# Substitutions in a nanobody against an Anaerobiospirillum thomasii carrier domain

The target is a carrier domain-containing protein from Anaerobiospirillum thomasii, and the sequence used here may be just one domain of it.

Target sequence: MEIKNFISFLEDFLRSFCDDESIKLDENTTLSELPEWSSMALVSSLTTIQSNFNVVADLDKVYSAITVGDLYKAFQ

Starting nanobody (VHH) sequence: EVQLLESGGGLVQPGGSLRLSCAASGRLSGFFALAWFRQAPGKERELVSEILINGNTNYADSVKGRFTISRDNSKNTLYLQMNSLKPEDTAVYYCNALSLTASGPDYYWGQGTLVTVSS

In silico complex, binder last:
């Protein structure tokens, strides 16, 4: 899974999940600065990413992720 | 296996304040998210506020500026400071903790504490 595909997928997911088309992401985006970043958004996004890319998240890396790039590393 | 116990609910007049506490039987610092939910009569349970492991906090629009979530890891306690209370804040308030596991999310709930805002 390439990081550009991950970021595009997560961006589209969050735009739909939060009904907010203004959401834009890059690998340096801090997760806590996203106004719609919630536990529900994370849980829903993990489920969708694992299914769409046929990958399994490393939960220790999910727990410690600060940026979108950090979150990407949890799926490698 | 974590047990959550809320306290601090009661009857308060409009404009008043209450502080809710949620004591945990285990370590709160290991949960991905800690939250307060509420359920008013005839309504669905709704998120009031949450604090994620990374420190990020979220609030329902109806409580922003009036409620503050916080935690004290040394006391294994989650707090909700509620100021400028309104009758529409009347509800049973629930403490919640989220753990991420290989089989999916695990949610832990307290029994609830009743807050009544009435003159």
């Amino acid at each position: 899974m390439e990081i550009k595909n991950f970021i595009s997928f997560l961006e589209d997911f969050l735009r739909s999940f939060c009904d907010d088309e203004s959401i834009k992401l890059d690998e340096n985006t801090t997760l806590s600065e996203l106004p719609e970043w919630s536990s529900m958004a994370l849980v829903s996004s993990l489920t969708t990413i694992q299914s769409n890319f046929n990958v399994v998240a490393d939960l220790d890396k999910v727990y410690s992720a600060i940026t979108v790039g950090d979150l990407y590393k949890a799926f490698q | 296996e974590v047990q959550l116990l809320e306290s601090g609910g009661g009857l308060v007049q409009p404009g008043g304040s209450l502080r809710l506490s949620c004591a945990a039987s285990g370590r709160l610092s290991g949960f991905f998210a800690l939250a307060w939910f509420r359920q008013a009569p005839g309504k669905e349970r709704e998120l009031v506020s949450e604090i994620l492991i990374n420190g990020n906090t979220n609030y329902a629009d109806s409580v922003k500026g009036r409620f503050t979530i916080s935690r004290d890891n040394s006391k294994n306690t989650l707090y909700l400071q509620m100021n400028s209370l309104k009758p529409e804040d009347t509800a049973v308030y629930y403490c919640n903790a989220l753990s991420l596991t290989a089989s999916g999310p695990d949610y832990y709930w307290g029994q609830g504490t009743l807050v009544t805002v009435s003159s």

The site on the target comprises Ser32, Ser39, Leu42, Val43, Leu46, Leu59 and Tyr63 in helices, with Trp37 and Ser38 in a loop. Numbering runs sequentially along each chain, not by an antibody scheme. Every structure and binding outcome here comes from computational prediction rather than measurement.

## Phenylalanine 32 to tyrosine, leucine 100 to phenylalanine

Problem: Would changing phenylalanine 32 to tyrosine and leucine 100 to phenylalanine be a step backward for the starting binder?

Solution: Yes, predicted binding worsens. In CDR1, Tyr32 keeps the packing against target Leu42 and Tyr63 and adds a hydrogen bond to target Trp37. In CDR3, Phe100 retains leucine's contacts with target Tyr63 and also reaches target Leu42, Val43, Leu46 and Leu59, while binder Leu98 gains target Val43. These added contacts do not explain the decline. The starting design remains the running best.

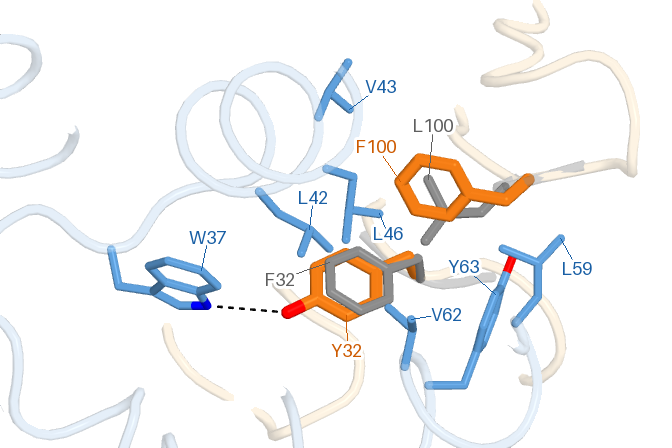
Phenylalanine 32 to tyrosine and leucine 100 to phenylalanine, with old side chains gray, new ones orange, and target residues including Trp37, Leu42 and Tyr63 blue. Each close-up shows one of several predicted models, with close polar atoms joined by dashes; the text goes by what most predictions agree on, which may be fewer bonds.

## Tyrosine 107 to threonine

Problem: I need a binder at least as good as the running best. Does the tyrosine 107 to threonine variant clear that bar?

Solution: No, it is predicted to fall far short. Tyr107 in CDR3 only grazes target Val43, yet with threonine there the binder has no reliable placement. So faint a contact does not account for the loss.

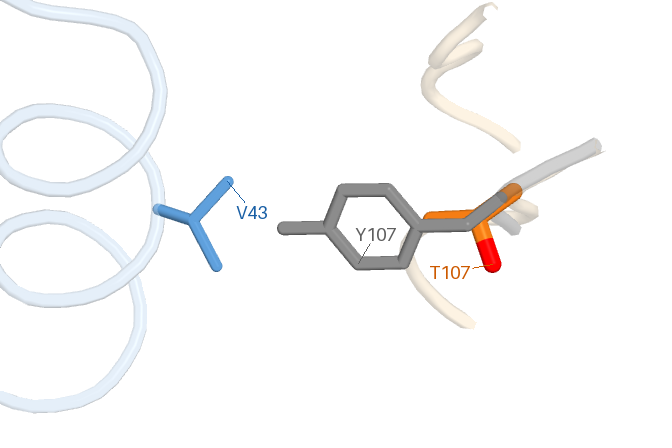
Tyrosine 107 to threonine near target Val43, overlaid on the earlier design's pose.

## Phenylalanine 32 to asparagine, asparagine 56 to aspartate

Problem: Is binding lower or higher after changing phenylalanine 32 to asparagine and asparagine 56 to aspartate?

Solution: Much lower in the prediction, with no dependable complex. Phe32 had rested against target Leu42 and Tyr63, while Asn56 in CDR2 touched target Ser32 and hydrogen-bonded to the backbone of target Trp37. Losing the ring or adding a negative charge could each be responsible.

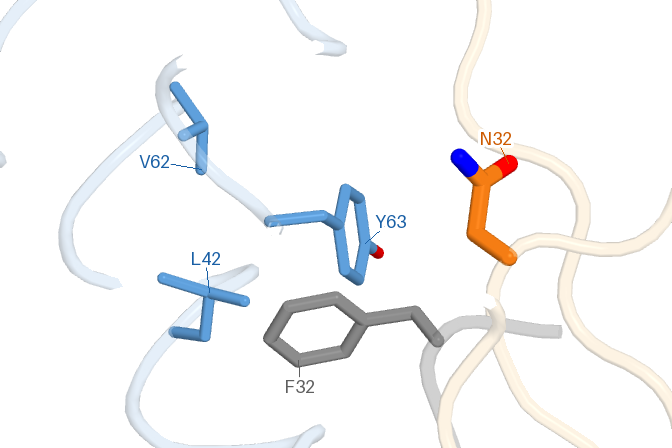
Phenylalanine 32 to asparagine beside target Leu42, Val62 and Tyr63.

## Tyrosine 107 to alanine

Problem: Would tyrosine 107 to alanine set this binder back?

Solution: Yes, modelled binding worsens sharply, and the placement is again uncertain. Two smaller residues now fare badly at a position that scarcely meets target Val43. The ring may support the shape of CDR3, though that is an inference.

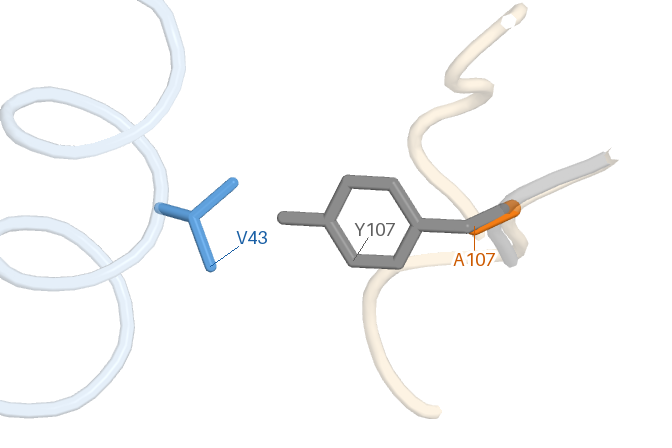
Tyrosine 107 to alanine near target Val43, overlaid on the earlier design's pose.

## Phenylalanine 32 to tyrosine

Problem: Does phenylalanine 32 to tyrosine alone give a binder at least as good as the running best?

Solution: Yes, and it is predicted to surpass it. The ring still lies against target Leu42 and Tyr63, and the residue, now bearing a hydroxyl, hydrogen-bonds to target Trp37. Binder Leu98 picks up target Val43, and binder Leu100 picks up target Leu42. This variant becomes the running best. It also points to Phe100, the only difference, as the burden in the first variant.

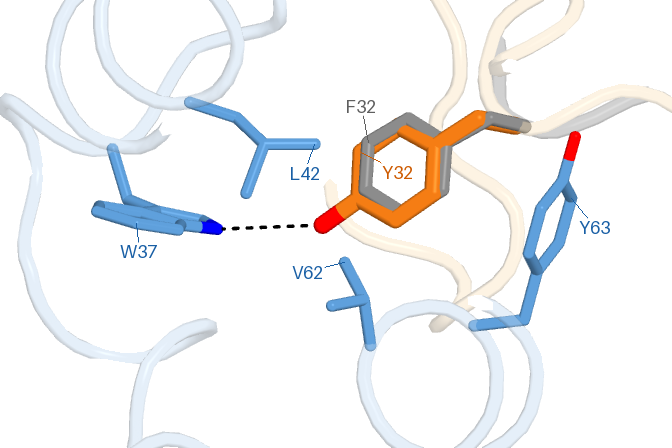
Phenylalanine 32 to tyrosine among target Trp37, Leu42, Val62 and Tyr63.

## Alanine 102 to proline

Problem: Is binding lower or higher after alanine 102 to proline?

Solution: Neither; it is computed to be essentially the same. Ala102 in CDR3 only brushes target Leu59, whereas proline settles against it. The closer contact brings no clear benefit, and the substitution is not kept.

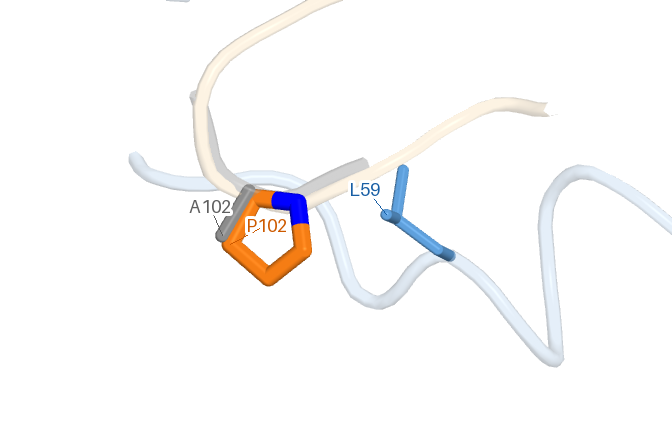
Alanine 102 to proline beside target Leu59.

## Tyrosine 32 to histidine, leucine 52 to alanine

Problem: Would tyrosine 32 to histidine with leucine 52 to alanine be a step backward?

Solution: Yes, predicted binding drops steeply, and no trustworthy pose emerges. Tyr32 had engaged target Trp37, Leu42 and Tyr63, and Leu52 in CDR2 had leaned on target Ser38. Both replacements offer less nonpolar surface, a plausible cause, but their effects cannot be separated.

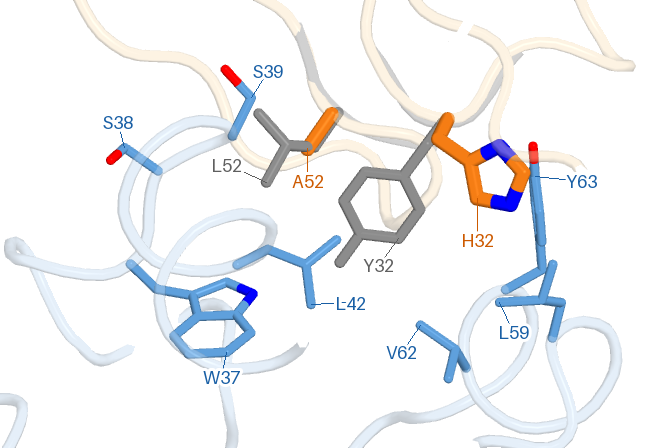
Tyrosine 32 to histidine and leucine 52 to alanine, overlaid on the earlier pose near target Trp37, Ser38, Leu42 and Tyr63.

## Threonine 101 to alanine

Problem: The running best sets the bar. Does the threonine 101 to alanine variant reach it?

Solution: Yes, it about matches it in the prediction. Either residue at this CDR3 position makes only glancing contact with target Leu59, so the threonine hydroxyl seems dispensable. The running best keeps Thr101.

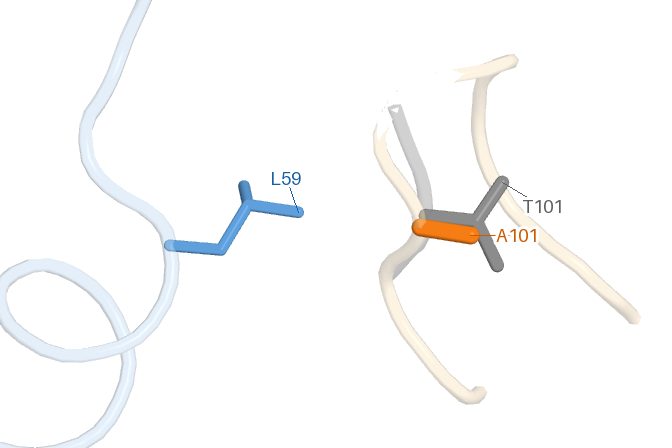
Threonine 101 to alanine beside target Leu59.

## Asparagine 56 to phenylalanine, serine 99 to arginine

Problem: Is binding lower or higher after asparagine 56 to phenylalanine and serine 99 to arginine?

Solution: Higher, as modelled. Phe56 gives up asparagine's hydrogen bond to the backbone of target Trp37 and instead packs against that residue as well as target Ser32. Arg99 in CDR3, like the serine, hardly reaches target Tyr63. Binder Leu52 loses target Ser38, and binder Leu100 loses target Leu42. The new ring's packing is a likely source of the gain, but neither substitution is tested alone. Both join Tyr32 in the running best.

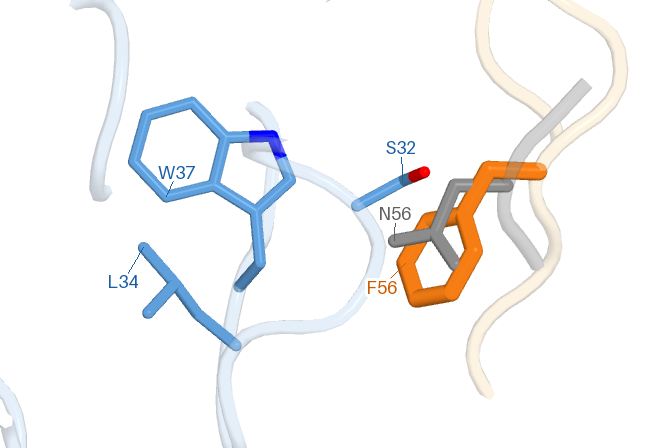
Asparagine 56 to phenylalanine beside target Ser32, Leu34 and Trp37.

## Glutamate 50 to alanine, phenylalanine 56 to leucine

Problem: Would the binder lose ground with glutamate 50 to alanine and phenylalanine 56 to leucine?

Solution: Yes, expected binding is far worse, with no convincing pose. Glu50 in CDR2 had hydrogen-bonded to both the backbone and the side chain of target Ser39, which alanine's methyl group cannot do. Leucine also removes the ring that lay against target Ser32 and Trp37, so either loss may matter.

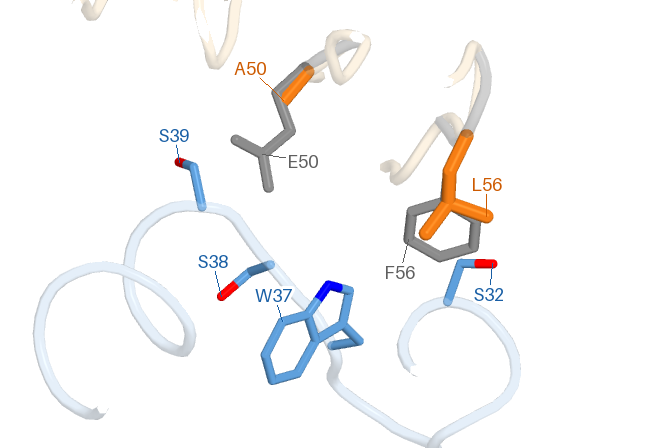
Glutamate 50 to alanine and phenylalanine 56 to leucine, overlaid on the earlier pose near target Ser32, Trp37 and Ser39.

## Tyrosine 32 to phenylalanine, phenylalanine 56 to leucine

Problem: I need to equal or beat the running best. Does tyrosine 32 to phenylalanine with phenylalanine 56 to leucine manage that?

Solution: No, predicted binding falls far short. Phe32 still meets target Leu42 and Tyr63, Leu56 still meets target Ser32 and Trp37, and binder Leu52 regains target Ser38. Tyr32 in the running best no longer shows its hydrogen bond to target Trp37, so losing that bond is not an evident cause. The contacts leave this result unexplained.

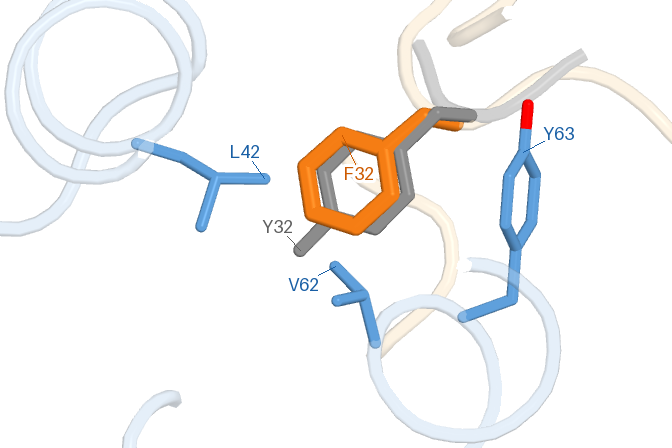
Tyrosine 32 to phenylalanine beside target Leu42, Val62 and Tyr63.

## Phenylalanine 31 to tryptophan, leucine 100 to arginine

Problem: Does binding fall or rise after phenylalanine 31 to tryptophan and leucine 100 to arginine?

Solution: It is predicted to fall a long way, and the binder cannot be placed reliably. Phe31 in CDR1 had only skimmed target Tyr63, while Leu100 packed against that residue and bonded to it through the binder's backbone. Arginine may put a charge on a nonpolar patch, or the larger tryptophan may disturb CDR1.

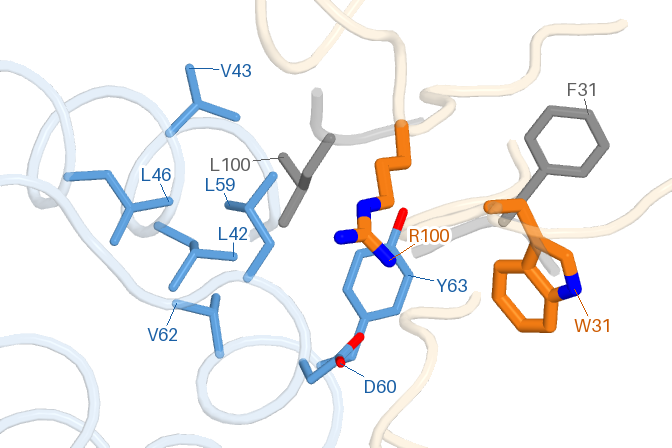
Phenylalanine 31 to tryptophan and leucine 100 to arginine, overlaid on the earlier pose near target Leu42, Leu59 and Tyr63.

## Asparagine 58 to tyrosine

Problem: Would asparagine 58 to tyrosine be a step backward?

Solution: Yes, a large one in predicted binding. Asn58 in CDR2 hydrogen-bonds to the backbone of target Trp37, whereas tyrosine finds no lasting contact. Binder Phe56 also loses its packing on that tryptophan. The short amide appears to secure this stretch of CDR2 against the target loop in a way the bulky ring cannot.

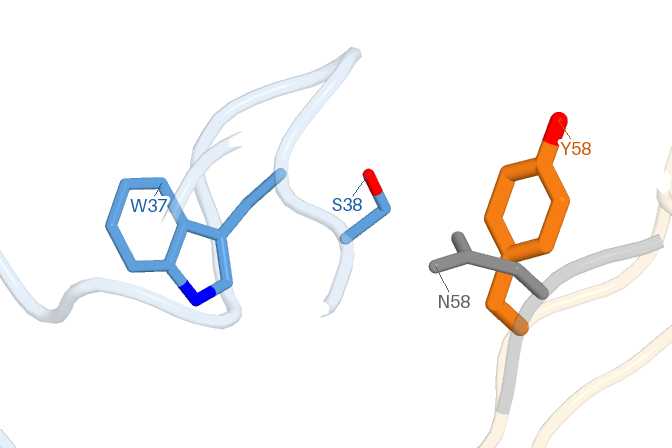
Asparagine 58 to tyrosine beside target Trp37 and Ser38.

## Phenylalanine 56 to tyrosine, leucine 100 to tryptophan

Problem: Does a variant with phenylalanine 56 to tyrosine and leucine 100 to tryptophan measure up to the running best?

Solution: No, it is computed to be far worse, with no settled pose. Phe56 had covered target Ser32 and Trp37, and Leu100 had sat against target Tyr63. Together with the Phe100 result, this suggests that large rings suit position 100 poorly, although the new hydroxyl on Tyr56 could contribute.

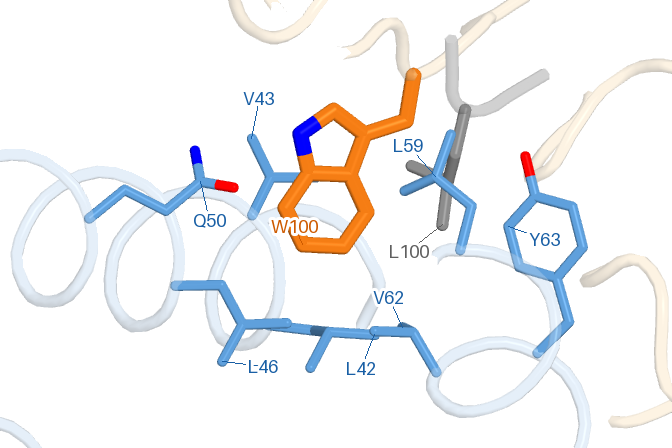
Leucine 100 to tryptophan among target Leu42, Val43, Leu46, Leu59 and Tyr63.

## Glutamate 50 to leucine

Problem: Is binding lower or higher after glutamate 50 to leucine?

Solution: Far lower by prediction, and the complex becomes uncertain. Leucine has roughly similar bulk, but its side chain cannot accept hydrogen bonds from target Ser39. This lone substitution isolates the importance of binder Glu50, probably through its carboxylate, and agrees with the Ala50 variant.

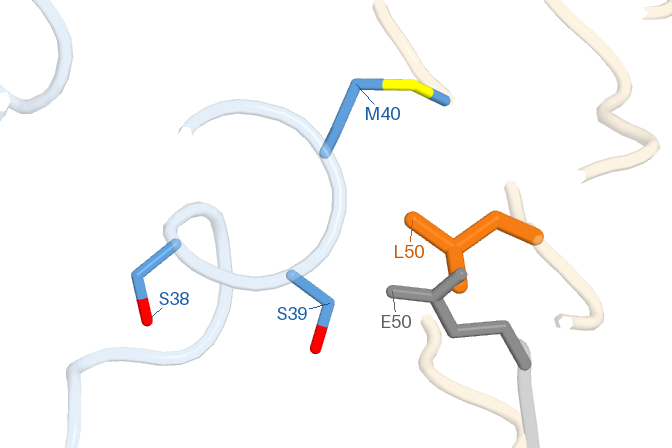
Glutamate 50 to leucine beside target Ser38, Ser39 and Met40.

## Glycine 30 to serine, isoleucine 53 to valine

Problem: Would glycine 30 to serine with isoleucine 53 to valine be a step backward?

Solution: No, it is a predicted step forward. Gly30 in CDR1 scarcely meets target Tyr63, but Ser30 hydrogen-bonds to it through the binder's backbone, perhaps because serine restricts the loop's flexibility. Val53 in CDR2 preserves isoleucine's packing against the same tyrosine, and binder Leu100 gains target Leu59. Neither substitution can take sole credit, and both enter the running best.

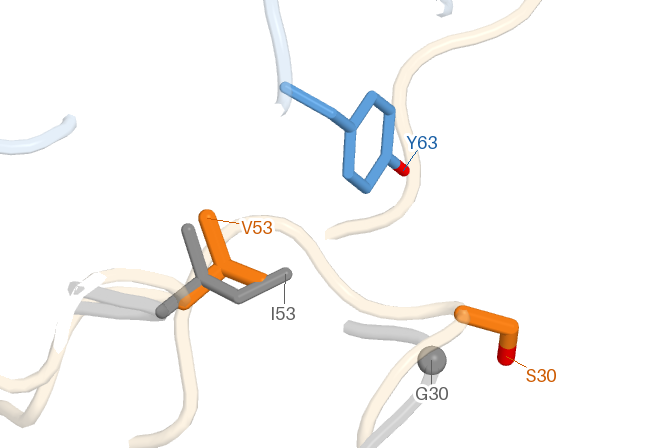
Glycine 30 to serine and isoleucine 53 to valine around target Tyr63.

## Tyrosine 32 to isoleucine, alanine 33 to glutamine

Problem: I need a binder no worse than the running best. Does tyrosine 32 to isoleucine with alanine 33 to glutamine clear that bar?

Solution: No, modelled binding falls far below it, without a credible pose. Isoleucine removes the ring that lay against target Leu42 and Tyr63. Glutamine adds length where Ala33 just brushed target Ser39, and might crowd the hydrogen bonds made there by binder Glu50. Either could explain the loss.

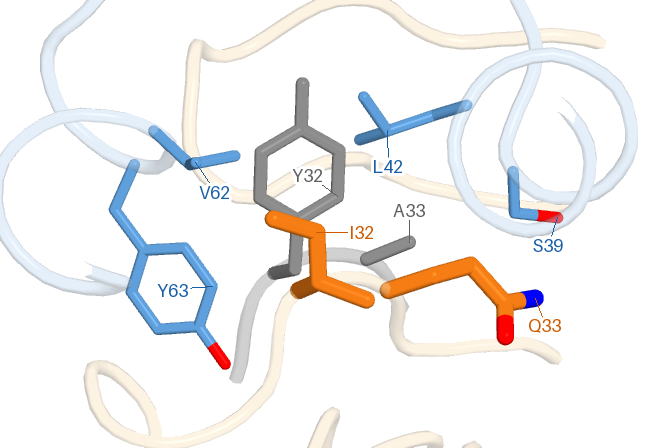
Tyrosine 32 to isoleucine and alanine 33 to glutamine, overlaid on the earlier pose near target Ser39, Leu42 and Tyr63.

## The substitutions carried forward

The overall best design combines glycine 30 to serine, phenylalanine 32 to tyrosine, isoleucine 53 to valine, asparagine 56 to phenylalanine and serine 99 to arginine. It is predicted to bind far better than the start, and its interface is modelled with confidence.

Final sequence: EVQLLESGGGLVQPGGSLRLSCAASGRLSSFYALAWFRQAPGKERELVSEILVNGFTNYADSVKGRFTISRDNSKNTLYLQMNSLKPEDTAVYYCNALRLTASGPDYYWGQGTLVTVSS

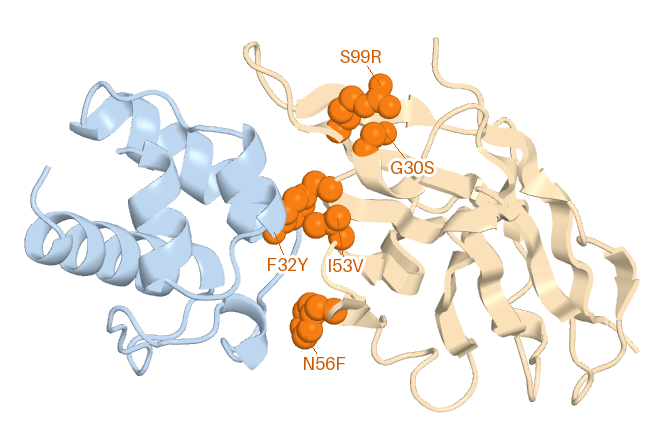
The whole final complex, with the target pale blue, the binder pale orange and the side chains that differ from the start as orange spheres.

## What this target wants from a binder

The predictions favor two polar anchors in CDR2: Glu50, bonded to target Ser39, and Asn58, bonded to the backbone of target Trp37. Alongside them they favor two aromatic residues, Tyr32 against target Leu42 and Tyr63, and Phe56 against target Ser32 and Trp37, though the evidence for Phe56 comes only from paired substitutions.

In the best model, target Tyr63 also receives hydrogen bonds from the backbones of binder Ser30 and Leu100 and aliphatic packing from binder Val53 and Leu100. Modest nonpolar side chains complete the interface, with binder Leu52 on target Ser39, binder Leu98 and Pro105 on target Val43, and binder Leu100 reaching target Leu59.

Binder positions 101 and 102 tolerate the substitutions tried. The predictions argue against a nonpolar residue at binder position 50, a bulky ring at 58, or shrinking Tyr107 despite its slight contact. With less certainty, they also disfavor replacing Tyr32 or putting a large ring or arginine at position 100. Extra contacts alone do not ensure better predicted binding.